Biochemist: The target is DmsD, a Tat proofreading chaperone from Yersiniaceae: MSAESISLTGKVLGATLFYPPGTEEVQPLVALLKANEWMSQWPFASEEAKNQARQMFSQIDAAPENLDDAYQRLFVGPYALPAPPWGSVYLDKESVVFGDSTLALRQWMRENGIEPHLAQAEPEDHIGLLLMMSAWLAENSPSLLDDFLTLHVLPWAGRYFELLIQRAEHPFYLGVALLAGSTLQGWKQQRGLQTPVVDLYF

The starting binder is a nanobody: EVQLVESGGGLVQPGGSLRLSCAASGFTFSLYYDSWVRQAPGKGLEWIGRIFDNGNTNYNPSLKSLVTISRDNSKNTLYLQMNSLRAEDTATYYCARSSILSPGETYWGQGTTVTVSS

The two are predicted to dock like this:
């Protein structure tokens, strides 16, 4: 039950944060989130966060910035990203991409026999990839899930979603950030996890 | 002062290849990524791709098979290799450097013009 629920929420949130919204991976998810039926079926987020996200998703079609442009601005560039989606920016001294925390994630994956097959050269600690990895672990290697969340997601993802809420401006990504932040807190609480006390550098 | 200077543009025949350069100088921040962007006459900006300081790249999917972005850190220079050029690749090509730590801190070159014509 909880593994299936983590897998569902991780796949949806991970895909919306990783793939362009015009892709086959995300177009149906935008439609899903704009409808109200997900509200009663979403297992982890607070009712307040779900209501706030629904309010944002209802505004997507009225937004002055189109959704593909919002994705480009928030995740791609060429302008500096308002909320950089890579864990090492937050976790490593000097706020680097591909820093020591990225290398630690790569080593953790290797030690546990995990070699994800991805078509893109994004850093492995991209928040969308980590949420989809959480989903995969929940279904395929659930004994590894708690360590993964504790070591590689929870230490920084809360700060990331805080910044995304502040800076997304587009109602789709603001809604996703509200929902994802609350959902991750729900994962943490259900599994009895503690967020490690670490310095954040971003 | 910070500066990005593109070079290598010019006239090229359809089917030809061209390598553009972007020389960076004067930057004090150490955490950034670089981008190539183009603007065809009368059109908006089209993002080509980006490169991190370790060499990892991401590309516009519609251009991925035609371009390669690389860098030479010893020369503080990034490159755009373009192959199998077509008339629609005629544009002004810009490089940009964006700070990861300071959102809104993006610096642009002046651009170099590529004309693809018989």

Where is the site?

Structural biologist: Mostly on target loops: G77 to L81, P84, W86, E94 to F98, A121 to P123, and F202. Helices add Q72, F75, V76, V89 and R167. Numbering is sequential along each chain, not by an antibody scheme. All the structures and outcomes here are computed rather than measured.

Biochemist: The first trial is S98T, in the binder's CDR3. What happens?

Structural biologist: It is predicted to bind better and becomes the working design. The starting nanobody cannot be placed reliably, whereas T98 hydrogen-bonds to the backbone of target P78 and rests against A80. Threonine keeps the hydroxyl and adds a methyl, which may help orient it.

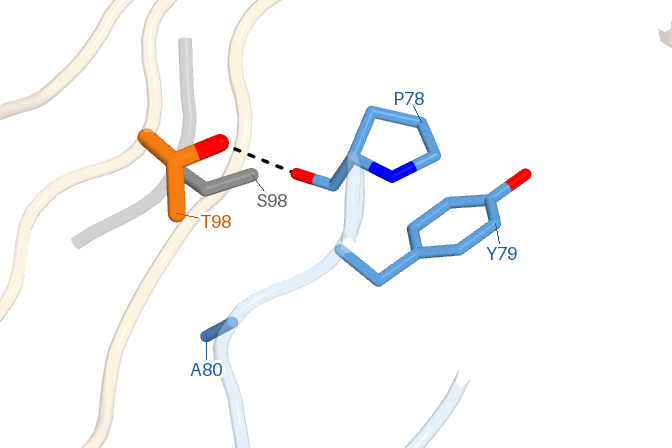
S98T beside target P78, Y79 and A80, with the old side chain gray, the new one orange and target residues blue. Here and below, any dashes link polar atoms that lie close in one sampled model; only those that persist from model to model count as bonds in the text.

Biochemist: What about T98G?

Structural biologist: Computed binding goes down. Glycine has no side chain to reach target P78 or A80, and no convincing complex emerges. Extra loop flexibility may also contribute.

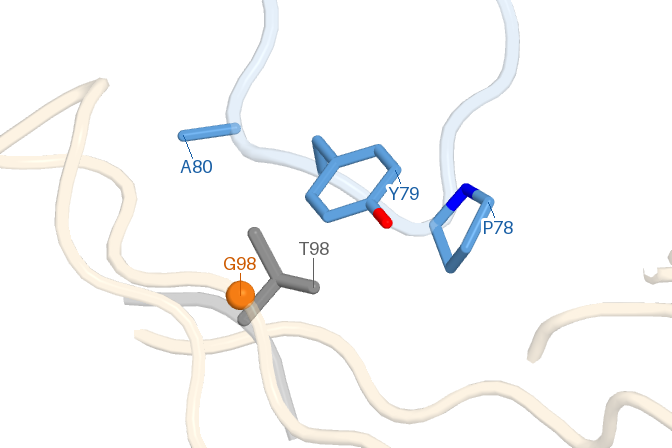
T98G beside target P78, Y79 and A80.

Biochemist: And T98S together with N54K in CDR2?

Structural biologist: That pair is less likely to bind, by the model. Binder N54 had lain against target F98, and T98 against P78 and A80; now the whole placement is uncertain. Neither substitution can be blamed alone.

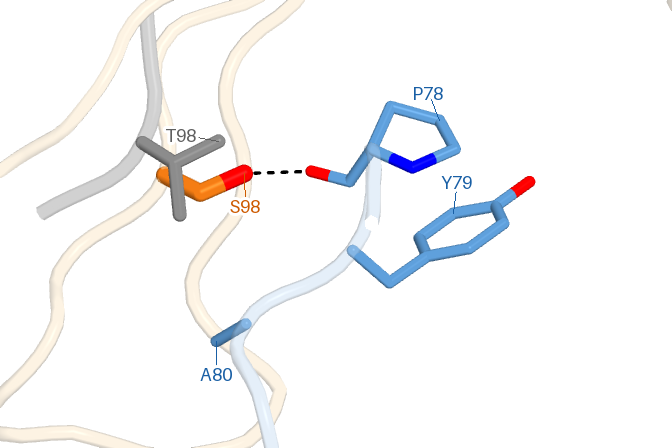
T98S with target P78, Y79 and A80.

Biochemist: Suppose T98V comes with F52V in CDR2?

Structural biologist: It is predicted to bind far worse, with no dependable pose. Binder F52 had nestled against target W86, V97 and F98. Valine shortens that hydrophobic reach and, at binder position 98, removes the hydroxyl. Either loss could matter, and F52 and T98 stay.

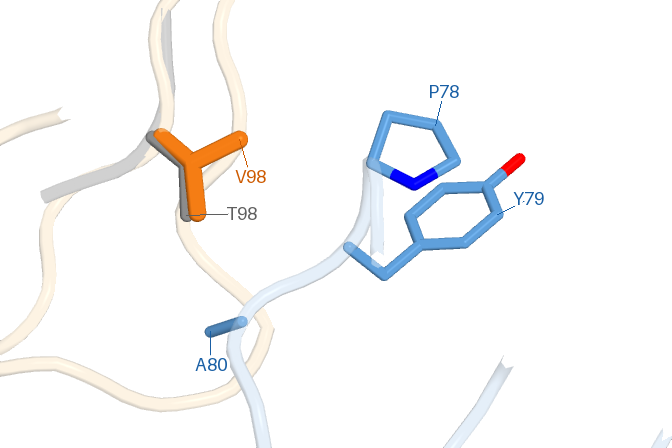
T98V, laid onto the earlier design's pose, near target P78, Y79 and A80.

Biochemist: How does Y33F in CDR1 fare?

Structural biologist: Computed binding goes up, and F33 joins the working design. Tyrosine hydrogen-bonded to the backbone of target Y79; phenylalanine instead sits against G77, P78 and L81. Without the hydroxyl, the ring probably settles more easily into this nonpolar patch.

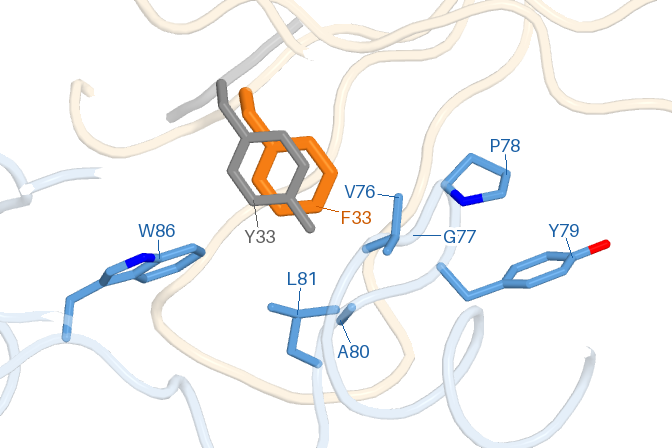
Y33F among target V76 to L81 and W86.

Biochemist: What does S99N do in CDR3?

Structural biologist: Computed binding drops sharply, so serine stays. Both residues only graze target A80, and binder L101 even gains contacts with target S95 and F202. The contacts don't explain this result.

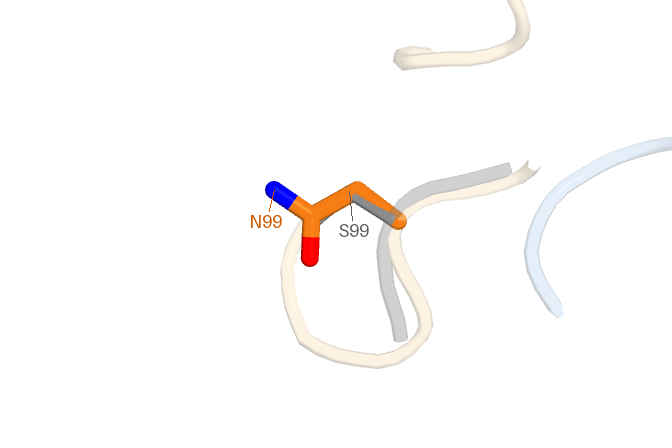
S99N, with no target residue close enough to be drawn.

Biochemist: And E105Y, in the same loop?

Structural biologist: Predicted binding is about the same, and E105 is retained. Either side chain merely brushes target A80, which may explain the tolerance. Elsewhere, binder F52 gains target P123 while binder F33 loses P78.

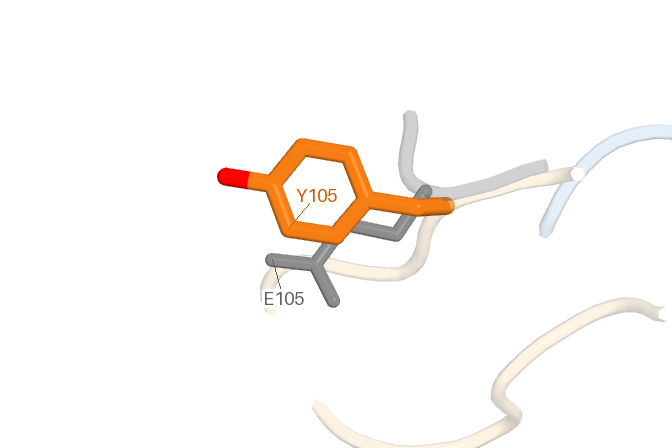
E105Y, with no target residue near enough to show.

Biochemist: What comes of N56I in CDR2?

Structural biologist: It is more likely to bind, by the model, and is carried forward. Asparagine touched only target F98; isoleucine also reaches A121, E122 and P123. A hydrophobic side chain seems suited to bridging these target loops.

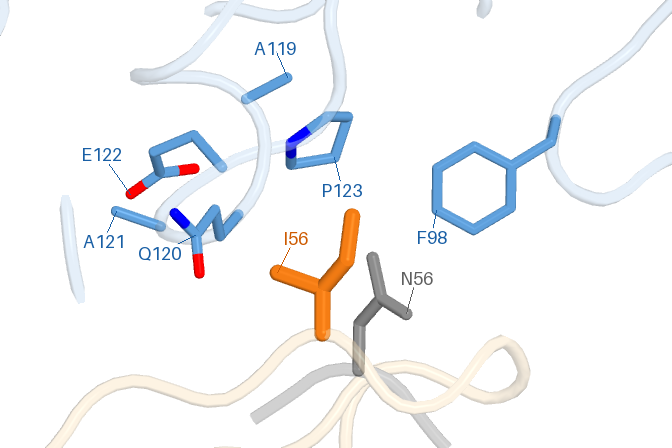
N56I with target F98 and A119 to P123.

Biochemist: What if F33Y now restores the tyrosine?

Structural biologist: That is predicted to bind far worse. In the working design, F33 lies against target G77, L81 and W86, and tyrosine trades this for the Y79 backbone hydrogen bond. Binder R50 and I100 also lose packing against target V76 and P84, respectively, though binder N58 gains a hydrogen bond to E122. Again, nonpolar contact appears worth more here, and F33 stays.

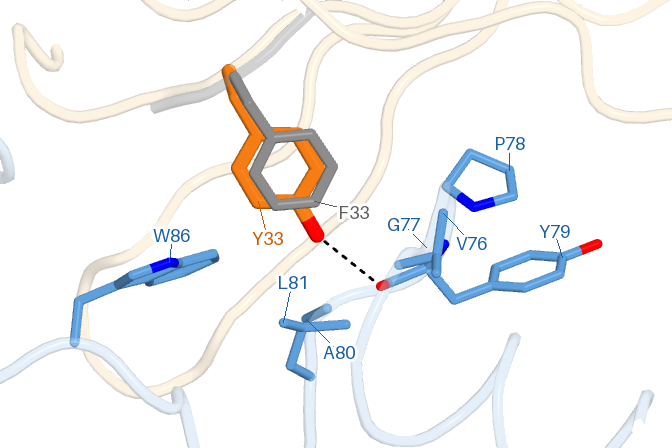
F33Y among target V76 to L81 and W86.

Biochemist: How about S35G in CDR1?

Structural biologist: Computed binding goes down. Serine's light touch on target P78 disappears, and binder I56 loses target F98, although binder S30 gains a hydrogen bond to the V96 backbone. With so little direct contact at stake, the cost may be indirect.

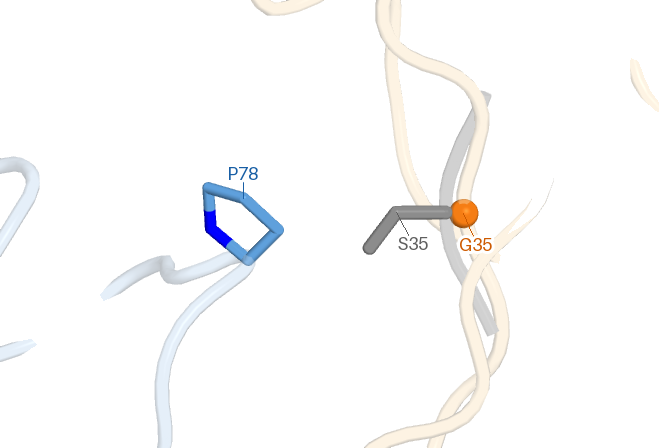
S35G beside target P78.

Biochemist: And N58Q in CDR2, combined with T98S?

Structural biologist: Predicted binding is essentially unchanged, so the working design stands. Binder N58 hydrogen-bonded to the backbone of target A121, while glutamine simply leans on that residue. S98 bonds to the P78 and A80 backbones and keeps the A80 packing, so serine appears workable in this setting. Binder L101 and P103 gain target F202, perhaps offsetting I56 losing P123 and T106 losing its bond to P78.

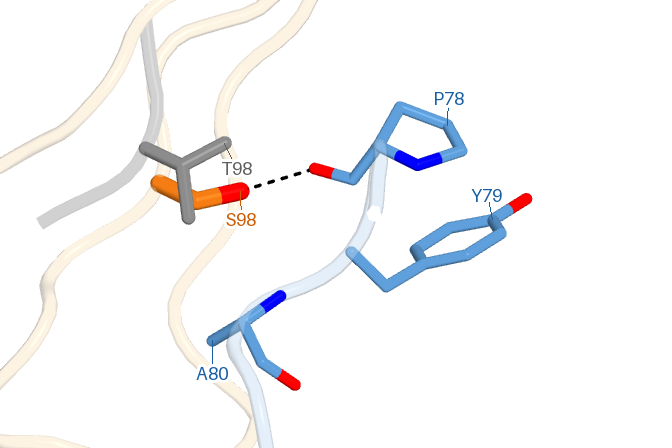
T98S next to target P78, Y79 and A80.

Biochemist: What happens with L31S in CDR1 plus I56L?

Structural biologist: The pair is predicted to bind far better, and both enter the working design. L31 rested on target V97; S31 hydrogen-bonds to the S95 backbone and contacts V96. Binder S30 gains a hydrogen bond to target E94, while R50 loses its V76 packing. L56 keeps isoleucine's partners. The new polar contacts are a plausible explanation, but this trial cannot separate the substitutions.

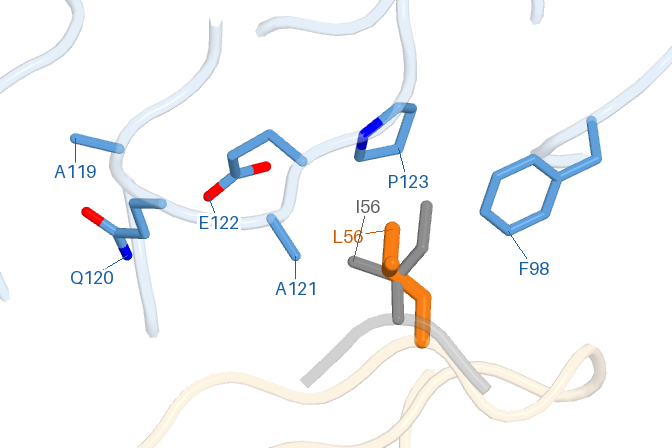
I56L with target F98 and A119 to P123.

Biochemist: What about R50W in CDR2?

Structural biologist: It is far less likely to bind, by the model. Arginine hydrogen-bonds to the backbones of target F75 and V76 and forms a salt bridge with E122. Bulky, uncharged tryptophan cannot reproduce that network, which probably explains why the nanobody no longer finds a clear placement.

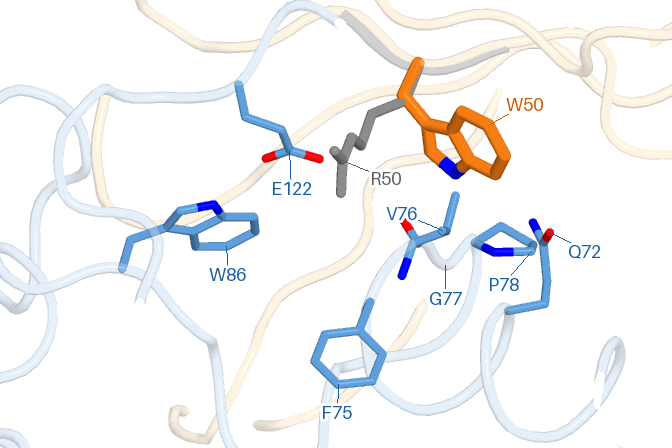
R50W, laid onto the earlier design's pose, near target Q72, F75 to P78, W86 and E122.

Biochemist: And F33E with N58Q?

Structural biologist: Computed binding falls steeply. Glutamate makes no lasting contact where the ring met target G77, L81 and W86. The pose shifts, and binder S30 and S31 lose their hold on target E94 to V96. Q58 bonds to target E122, and CDR3 gains contacts with P78 and L81, without making up the difference. A charge facing a nonpolar patch is the likelier cause, though it isn't tested alone.

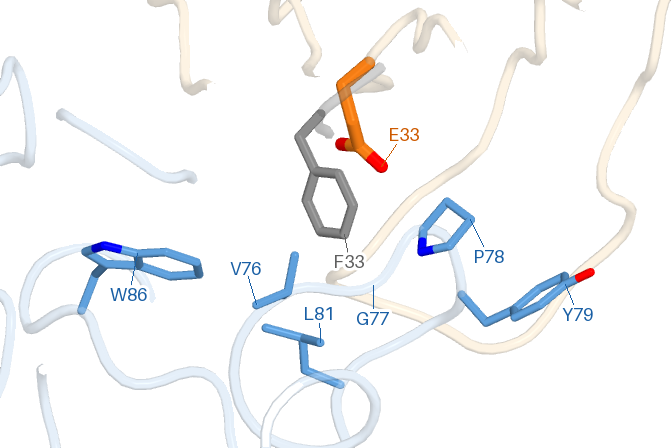
F33E among target V76 to Y79, L81 and W86.

Biochemist: How does S35R fare?

Structural biologist: It is predicted to bind much worse. In the working design, serine now sits against target P78; with arginine, no reliable complex forms. There is probably too little room for a long, charged side chain.

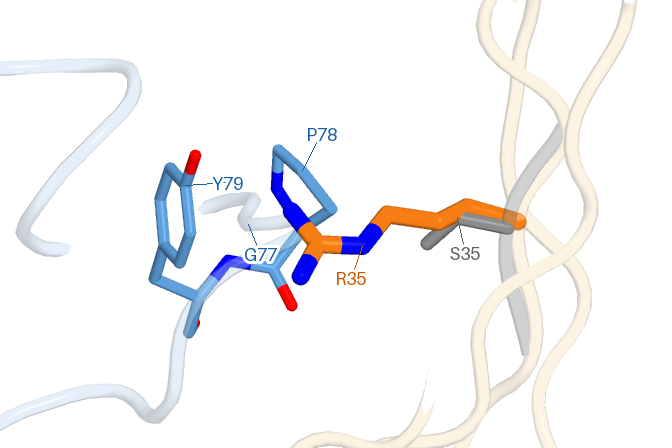
S35R, laid onto the earlier design's pose, beside target G77, P78 and Y79.

Biochemist: What about N54R with L56F?

Structural biologist: Computed binding goes down, and neither is kept. Both positions retain their target partners, but binder F52 loses F98 and P123, and N58 loses its bond to A121. New contacts from binder F33, R50 and L101 to target P78, W86 and S95, respectively, apparently don't compensate. The larger side chains may crowd their CDR2 neighbors.

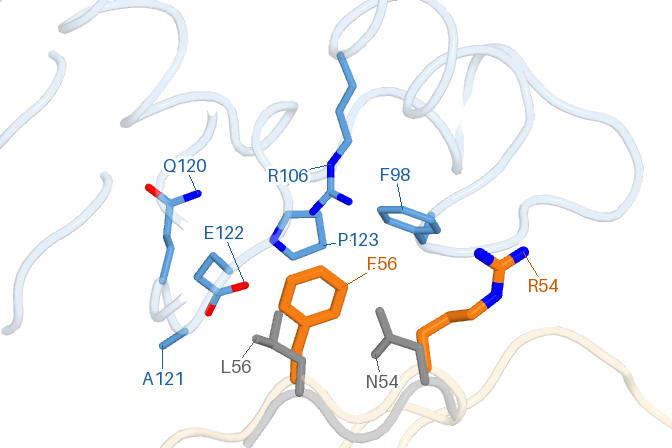
N54R and L56F with target F98, R106 and Q120 to P123.

Biochemist: Which design comes out best overall?

Structural biologist: The one from trial 12, carrying L31S, Y33F, N56L and S98T relative to the start. It has a confidently modelled interface and is predicted to bind far better than the starting nanobody. Its sequence is: EVQLVESGGGLVQPGGSLRLSCAASGFTFSSYFDSWVRQAPGKGLEWIGRIFDNGLTNYNPSLKSLVTISRDNSKNTLYLQMNSLRAEDTATYYCARTSILSPGETYWGQGTTVTVSS

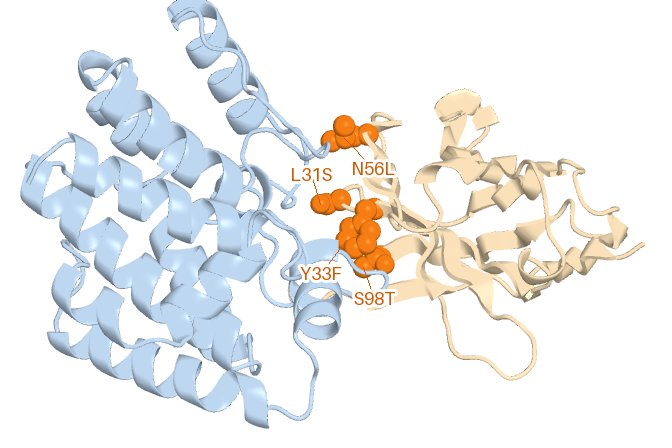
The whole final complex, with the target pale blue, the binder pale orange and side chains that differ from the start as orange spheres.

Biochemist: So what does this target want from a binder?

Structural biologist: The predictions favor hydrophobic packing surrounded by hydrogen bonds, mostly to the target's backbone. For packing, they favor binder F33 against target G77, L81 and W86, aromatic F52 against W86, V97, F98 and P123, and an aliphatic residue at binder position 56 spanning F98 and A121 to P123. Binder I100 covers target P84 and V89, while framework V37, W47 and W108 line the stretch from Q72 to Y79, though these were never varied.

On the polar side, they favor binder R50 pairing with target E122, and a small hydroxyl residue at binder position 98, with threonine the safer choice. Binder S30 and S31 bond to target E94 and S95, N58 to A121, and T106 to P78 and A80. Serine is preferred at binder positions 35 and 99, the latter for unclear reasons.

They disfavor tyrosine at binder position 33, glycine at 35 or 98, arginine at 35, tryptophan at 50 and asparagine at 99. From paired substitutions only, they also caution against a charge at 33, a smaller residue at 52, and extra bulk at 54 and 56.